Substitutions in a minibinder against a bacterial globin-family protein

Target sequence: MYRKKARAKSWDDKVRIVNDSFLRCINDKFFSRYFYKNLFFLKPNLEDYFKNTDMEHQEKAIMNGLKFLLGFLDGKDANSRSQIVRIAQTHGHLALNIHPHSYYYWIEAIVMTAKKCDPEWFDDLEYYWREVVSFPVSFIISNYYVKHPK

Starting binder sequence: MTELEKKIRKALEFQEKNKGLSLEEQLEKFLKFYKENGGSPPYNEEQEKVYKKVAKELGIPLD

The predicted pose of the binder on its target:
């Protein structure tokens, strides 16, 4: 039987596919540690920013951030909607007080980590992950630029 | 103007137009906008450079 390709036609299909991938990824209890290892590999200067930070708290924050992001995009969870709005209002970014251009490294680190942790990874999944996690980042970034005039 | 620049300009103009709404309304409207425009290219370093360029052209602060 021909296996259905993961090339999603619609946004809702892409969200579902990435949500399923995330559920597989979090079976790996080291997901959030791999994320920060990957983030600091991509941009070593960021590690100094975290030197006085409770990294256990930060690891929970990335897990909650992804949970709320994907729950919002699924459209069925009002709590996820409220939490994404709170993050955007409080920090202006998904990660704690990281400079706005660091969202790109954040996305790259998420994709690298998901690829490492998802045992059912396939090539097109990278593009679905990037597209899906780019949406709320694009919202937060464009909202940040609009609301912070000179 | 490239197609990427056109998409980013539309997104920034859309957000500027809606900035008077509640953040929840802005988020819902932006999701609809994003879906209707076929999503967007994956966010990456090229996109970030274009965001900065277009924001500067529109007079939107970069910090």
């Amino acid at each position: 039987m021909y296996r259905k390709k993961a090339r999603a036609k619609s946004w809702d299909d892409k969200v579902r596919i990435v949500n399923d991938s995330f559920l597989r990824c979090i079976n790996d209890k080291f997901f959030s540690r791999y994320f920060y290892k990957n983030l600091f590999f991509l941009k070593p200067n960021l590690e100094d920013y975290f030197k006085n930070t409770d990294m256990e708290h930060q690891e929970k924050a990335i897990m909650n951030g992804l949970k709320f992001l994907l729950g919002f995009l699924d459209g069925k969870d009002a709590n996820s909607r409220s939490q994404i709005v709170r993050i955007a209002q409080t920090h202006g970014h998904l990660a704690l007080n990281i400079h706005p251009h660091s969202y790109y490294y954040w996305i790259e680190a998420i994709v690298m980590t998901a690829k490492k942790c998802d045992p059912e990874w396939f090539d097109d999944l990278e593009y679905y992950w990037r597209e899906v996690v780019s949406f709320p980042v694009s919202f937060i970034i464009s909202n940040y630029y609009v609301k912070h005039p000179k | 103007m490239t197609e990427l620049e056109k998409k980013i300009r539309k997104a920034l103009e859309f957000q500027e137009k809606n900035k008077g709404l509640s953040l929840e309304e802005q988020l819902e409207k932006f999701l609809k906008f994003y879906k209707e425009n076929g999503g967007s290219p994956p966010y990456n370093e090229e996109q970030e450079k274009v965001y900065k360029k277009v924001a500067k052209e529109l007079g939107i602060p970069l910090d």

The target is a bacterial protein containing a globin-family domain, and the binder has 63 residues arranged in three helices. All structures here are predictions and every outcome is computed from them, so nothing has been measured.

In the starting model, the binder's second helix lays Leu27, Phe30, Leu31 and Tyr34 across a hydrophobic patch that includes target Trp11, Phe72, Phe135 and Phe139. Beside it, binder Glu28 forms a salt bridge with target Arg81. The following binder loop reaches target Tyr103, Tyr104 and Ile141, while the binder's tail lies by target Tyr145 and Val146. Each variant makes one substitution in the parent, meaning the best design so far.

In the Y43W variant, the binder's predicted hold on the target is weaker. Binder Tyr43, in the loop after the second helix, rests against target Tyr103, Tyr104, Ile107 and Ile141. Tryptophan keeps the backbone hydrogen bond to target Ser134 but loses Tyr103, and some binder contacts with target Phe139 and Ser142 disappear elsewhere. The larger ring may fit only by displacing the binder a little.

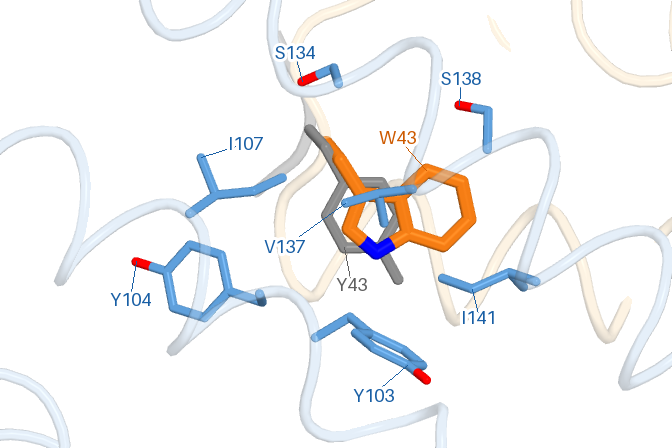
Y43W near target Tyr103, Tyr104, Ile107 and Ile141, with the old side chain gray, the new one orange and target residues blue. These views use one predicted model apiece and draw its polar contacts as dashes; a bond that most other predictions lack is treated as absent in the text.

Benchmarked against the parent, the D63Y variant ranks higher for predicted binding. The binder's terminal aspartate only grazes target Tyr144, whereas tyrosine lies against target His93, Tyr145, Val146 and Lys147. A broad aromatic ring probably offers this loop-built surface more to bury than a small charged group does, although the whole binder also shifts, so the gain need not be purely local. D63Y is carried forward.

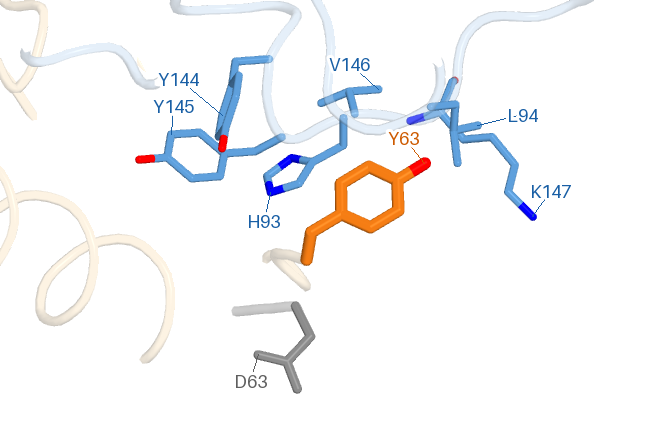
D63Y near target His93, Tyr145, Val146 and Lys147, with the old binder laid onto the new pose.

The Y34R variant's affinity is estimated to be lower than the parent's. On the second helix, binder Tyr34 contacts target Trp11, Ser134 and Phe135 and hydrogen-bonds to the backbone of target Glu131 and Phe135. Arginine retains only a contact with Phe135. A flexible, charged chain seems a poor replacement for a ring in these aromatic surroundings.

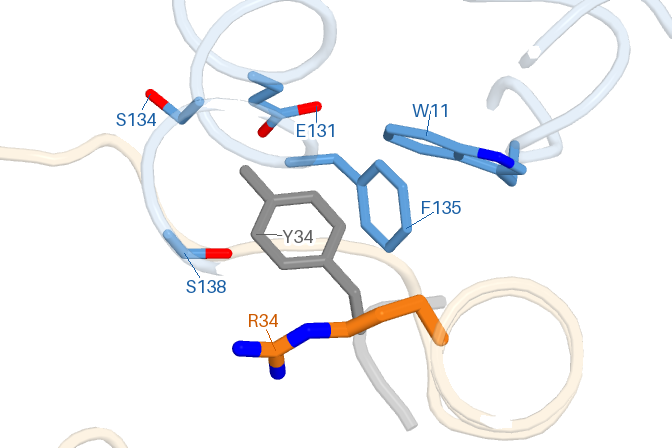
Y34R near target Trp11, Glu131, Ser134 and Phe135.

With E48D, the modelled hold on the target weakens. Binder Glu48, on the third helix, hydrogen-bonds to target His101 and Tyr145, while aspartate bonds only to His101. The charge is the same but the side chain is one carbon shorter, which suggests that reach matters here.

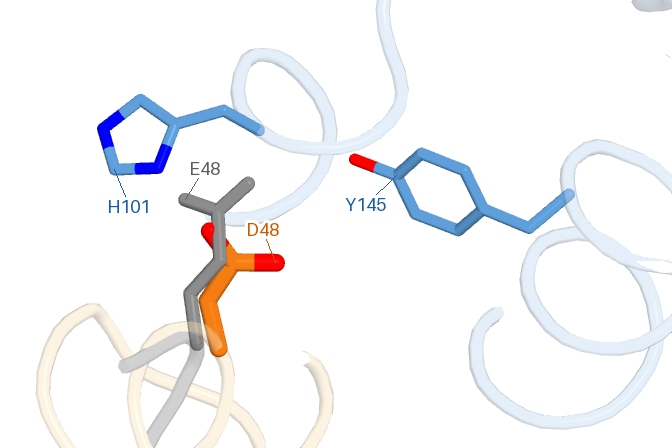
E48D near target His101 and Tyr145, with the old binder laid onto the new pose.

Set against the parent, the Y63N variant ranks lower for predicted binding. Asparagine gives up the terminal tyrosine's contacts with target His93, Tyr145, Val146 and Lys147 and merely brushes Tyr144, as the original aspartate does. Since a neutral side chain also falls short, tyrosine's advantage probably comes from its ring more than from the removal of a charge.

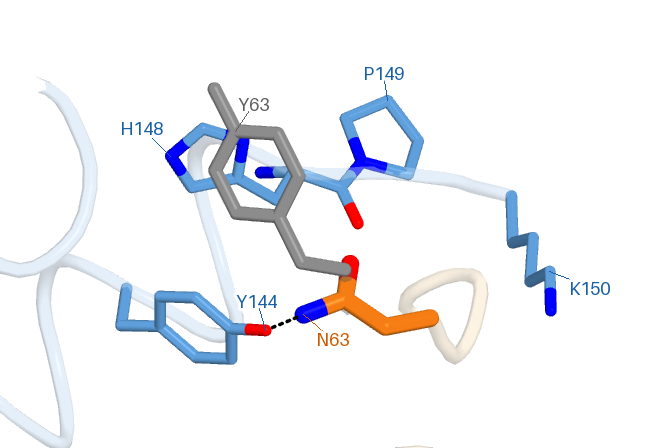
Y63N near target Tyr144, His148, Pro149 and Lys150, with the old binder laid onto the new pose.

The K35Y variant's affinity is estimated to be far below the parent's. Binder Lys35, late in the second helix, leans on target Trp11 in the parent. The variant cannot be placed reliably on the target, so there are no trustworthy new contacts to explain the drop. An aromatic neighbor is evidently no guarantee that another ring will help.

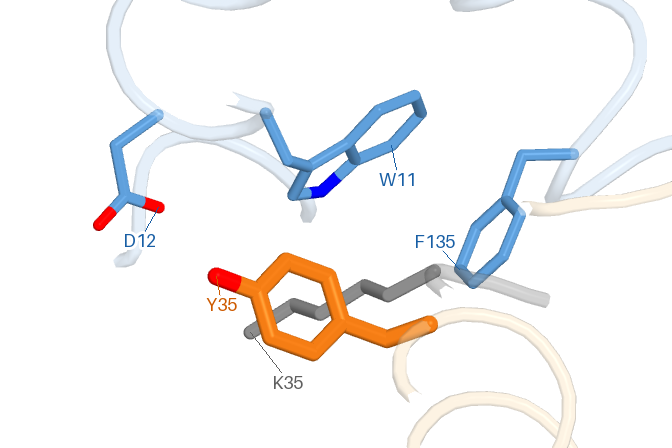
K35Y near target Trp11, Asp12 and Phe135.

In the G39P variant, the binder's predicted hold is much stronger. Local contacts do not explain this, since glycine at this loop position skims target Ser138 and proline only skims Ser134 and Ser138. Elsewhere, binder Leu23 gains target Phe139, binder Lys52 gains target Tyr145, and binder Tyr63 trades its contact with target Val146 for a backbone hydrogen bond to His93. Replacing a flexible glycine may steady the loop and alter how the binder sits. G39P joins D63Y in the parent.

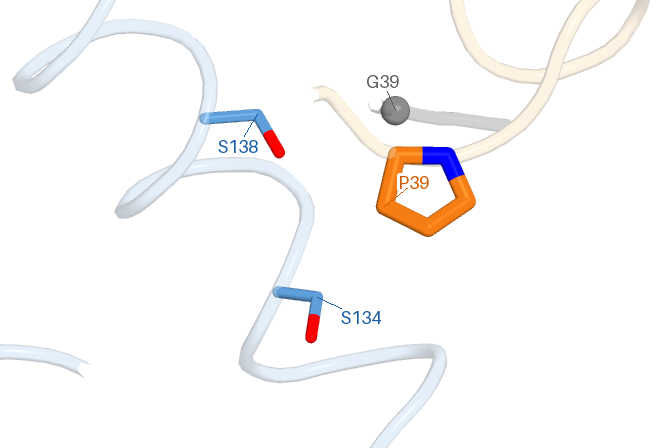
G39P near target Ser134 and Ser138.

Compared with this parent, the Y34F variant ranks about equally for predicted binding. Without the hydroxyl, the hydrogen bonds to the target backbone disappear, but the ring still meets target Trp11, Ser134, Phe135 and Ser138. Read alongside Y34R, this suggests that the ring does most of the work. The parent keeps its tyrosine.

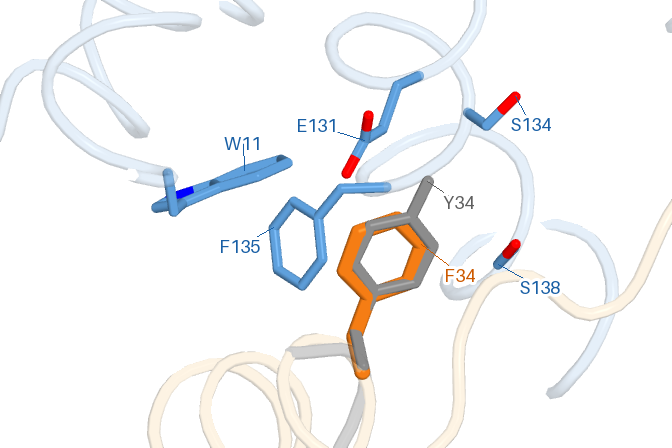
Y34F near target Trp11, Glu131, Phe135 and Ser138.

The estimated affinity of the Y43T variant is far lower than the parent's. By now binder Tyr43 sits against target Pro100 and Ile141 and shares a backbone-to-backbone hydrogen bond with His101. Threonine loses that bond and makes only glancing contacts. With tryptophan also unfavorable, the position appears sensitive to size and shape, although the two variants are tested in different poses.

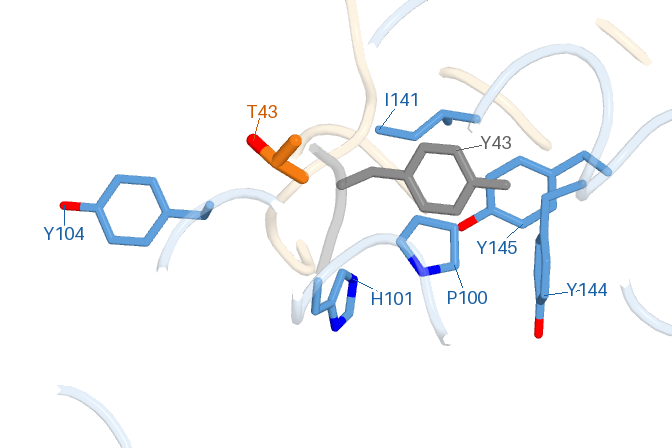
Y43T near target Pro100, His101, Tyr104 and Ile141.

With L31N, the computed hold on the target is much weaker. Binder Leu31, midway along the second helix, touches target Trp11 and Phe135, while asparagine touches Phe72 and Phe135. The side chain thus stays within the aromatic patch, where a polar amide probably gives up water without finding hydrogen-bond partners in return.

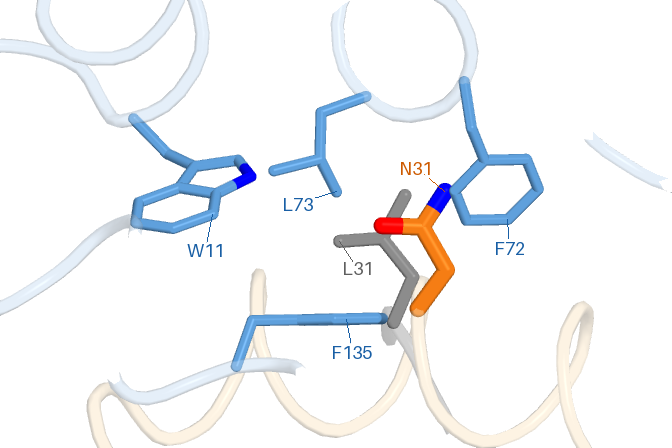
L31N near target Trp11, Phe72, Leu73 and Phe135.

Benchmarked against the parent, the E28I variant ranks far lower for predicted binding. Binder Glu28, on the second helix, lies against target Phe72 and Arg81 and pairs with the arginine's positive charge. Isoleucine still touches Arg81 but loses both Phe72 and the salt bridge. This edge of the hydrophobic patch seems to favor a complementary charge over more nonpolar surface.

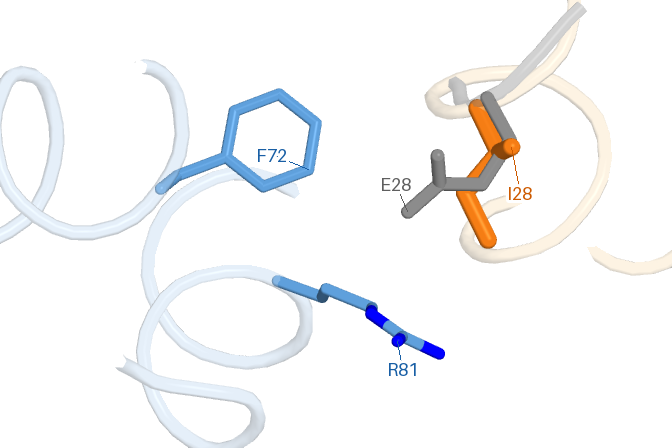
E28I near target Phe72 and Arg81.

The S40D variant's affinity is estimated to be much lower than that of the parent. Binder Ser40, in the loop after the second helix, uses its backbone to hydrogen-bond to target Ser138. Aspartate bonds to Ser138 through its side chain instead, while binder Lys52 loses target Tyr145 and binder Tyr63 loses target Leu94. The cost may come from partly burying a charge or from rearranging the loop.

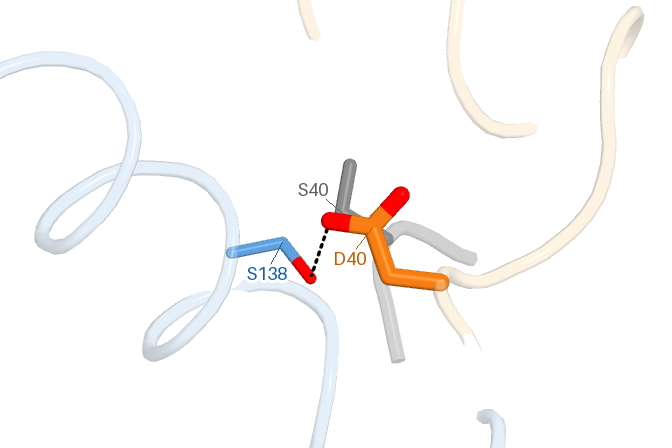
S40D near target Ser138, with the old binder laid onto the new pose.

In the S40L variant, the binder's modelled hold is stronger. Leucine preserves serine's backbone hydrogen bond to target Ser138 and adds contacts with Ile141 and Ser142, while binder Gln15 moves from target Ser142 to Val146. A bond made by the backbone leaves the side chain free for other work, and a nonpolar one plausibly suits the neighboring isoleucine better than serine or aspartate does. S40L is carried forward with G39P and D63Y.

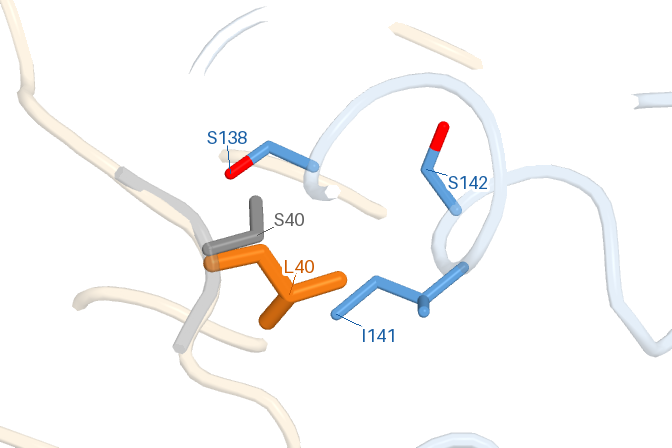
S40L near target Ser138, Ile141 and Ser142.

Against the updated parent, the E48H variant ranks far lower for predicted binding. Binder Glu48 now contacts and hydrogen-bonds to target His99 and Tyr145. Histidine keeps only a contact with Tyr145, and binder Leu40 also loses target Ile141 and Ser142. Together with E48D, this points to a need for a carboxylate at the end of a sufficiently long side chain.

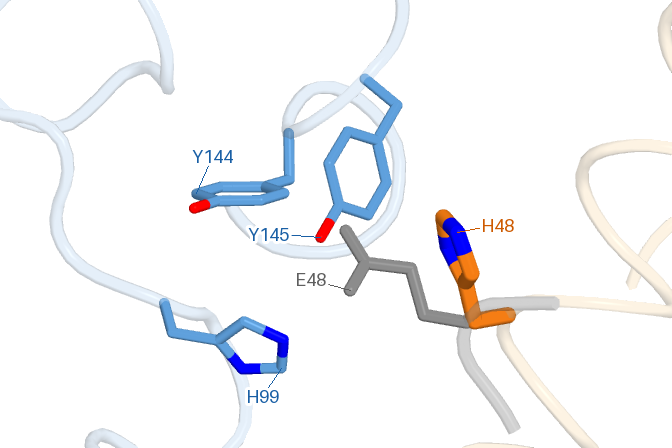
E48H near target His99, Tyr144 and Tyr145.

The P39A variant's affinity is estimated to be close to the parent's. Like proline, alanine makes only marginal contact with target Ser134 and Ser138. The earlier gain at this loop position therefore probably owes more to removing glycine, with its unusual backbone freedom, than to proline's ring in particular. Proline stays in the parent.

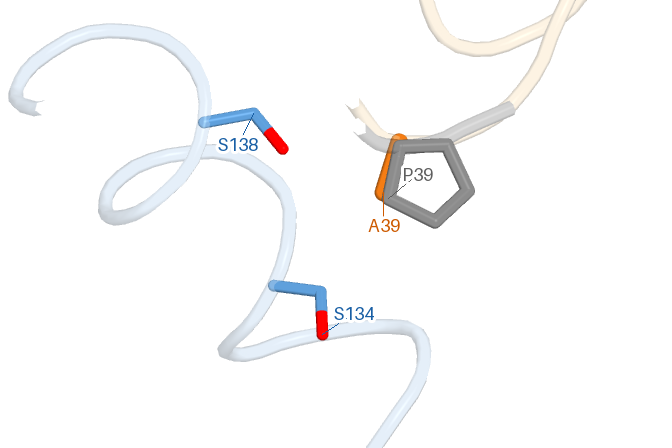
P39A near target Ser134 and Ser138.

With Q15H, the predicted hold on the target is much weaker. Binder Gln15, on the first helix, touches target Val146, whereas histidine contacts and hydrogen-bonds to Ser142. Some contacts appear elsewhere, but binder Tyr43 loses its backbone bond with target His101, binder Pro42 loses target Tyr103, and binder Leu23 loses target His148. The local contacts do not explain so large a drop, which may reflect these more distant losses.

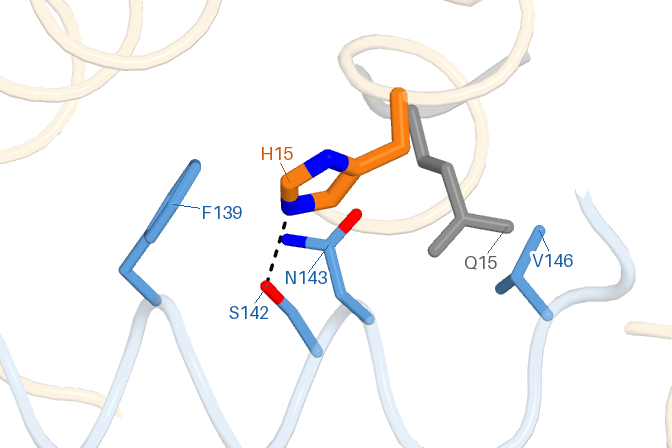
Q15H near target Phe139, Ser142, Asn143 and Val146.

Set beside the parent, the E24K variant ranks far lower for computed binding. Binder Glu24, early in the second helix, rests on target Arg81 and Val85 and hydrogen-bonds to Ser82. Lysine retains only Val85. Reversing the charge next to the target's arginine probably turns attraction into repulsion, on top of the lost hydrogen bond.

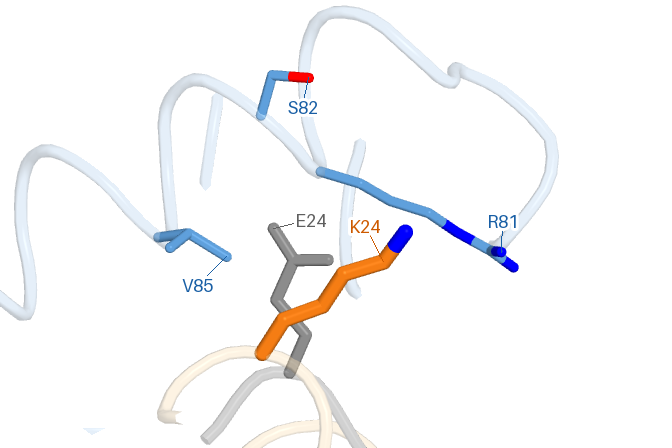
E24K near target Arg81, Ser82 and Val85.

The L27I variant's estimated affinity is lower than the parent's. Binder Leu27, on the second helix, nestles among target Phe72, Arg81, Ile84, Phe135 and Phe139, and isoleucine loses Ile84 and Phe135. The two side chains are alike in size and hydrophobicity, so the likely cause is shape, with isoleucine branching closer to the backbone and filling the pocket less well.

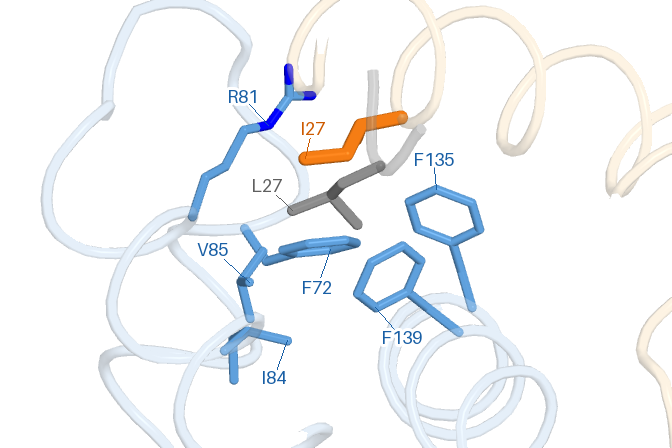
L27I near target Phe72, Arg81, Ile84, Phe135 and Phe139.

The best design overall carries G39P, S40L and D63Y. Its predicted binding is far better than that of the starting design, and its interface is modelled with confidence.

Final binder sequence: MTELEKKIRKALEFQEKNKGLSLEEQLEKFLKFYKENGPLPPYNEEQEKVYKKVAKELGIPLY

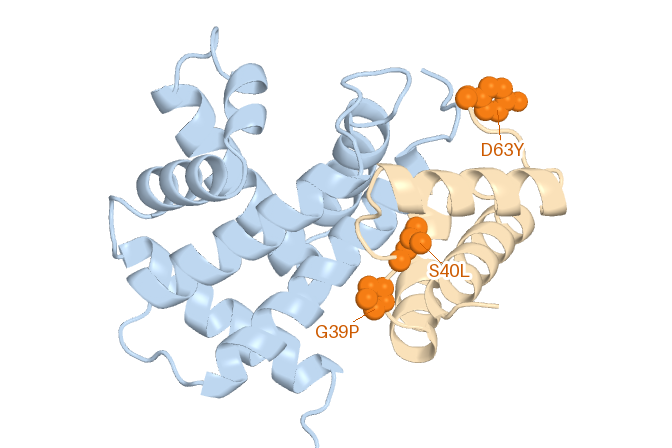
The whole final complex, with the target pale blue, the binder pale orange and the side chains that differ from the start as orange spheres.

Against this target, the predictions favor a binder whose second helix presents a closely fitted nonpolar face to the patch around target Trp11, Phe72, Phe135 and Phe139. That means leucine at binder positions 27 and 31 and an aromatic ring, either tyrosine or phenylalanine, at 34. Around that face they favor glutamates, at binder positions 24 and 28 beside target Arg81, and at 48 within reach of target His99 and Tyr145.

In the binder's loop, they favor proline or alanine over glycine at 39, leucine at 40 with its backbone bond to target Ser138 intact, and tyrosine at 43. At the tail, a tyrosine at 63 engages the target loops around His93 and Lys147 better than a small polar residue does.

The predictions argue against bringing polarity or charge into the binder's nonpolar contacts (L31N, Y34R, S40D), removing the negative charges near target Arg81 (E24K, E28I), and changing the reach or shape of side chains that already fit at binder positions 27, 43 and 48. They also favor keeping binder Gln15 and Lys35 over the ring-bearing replacements tried, though the reasons there are less clear.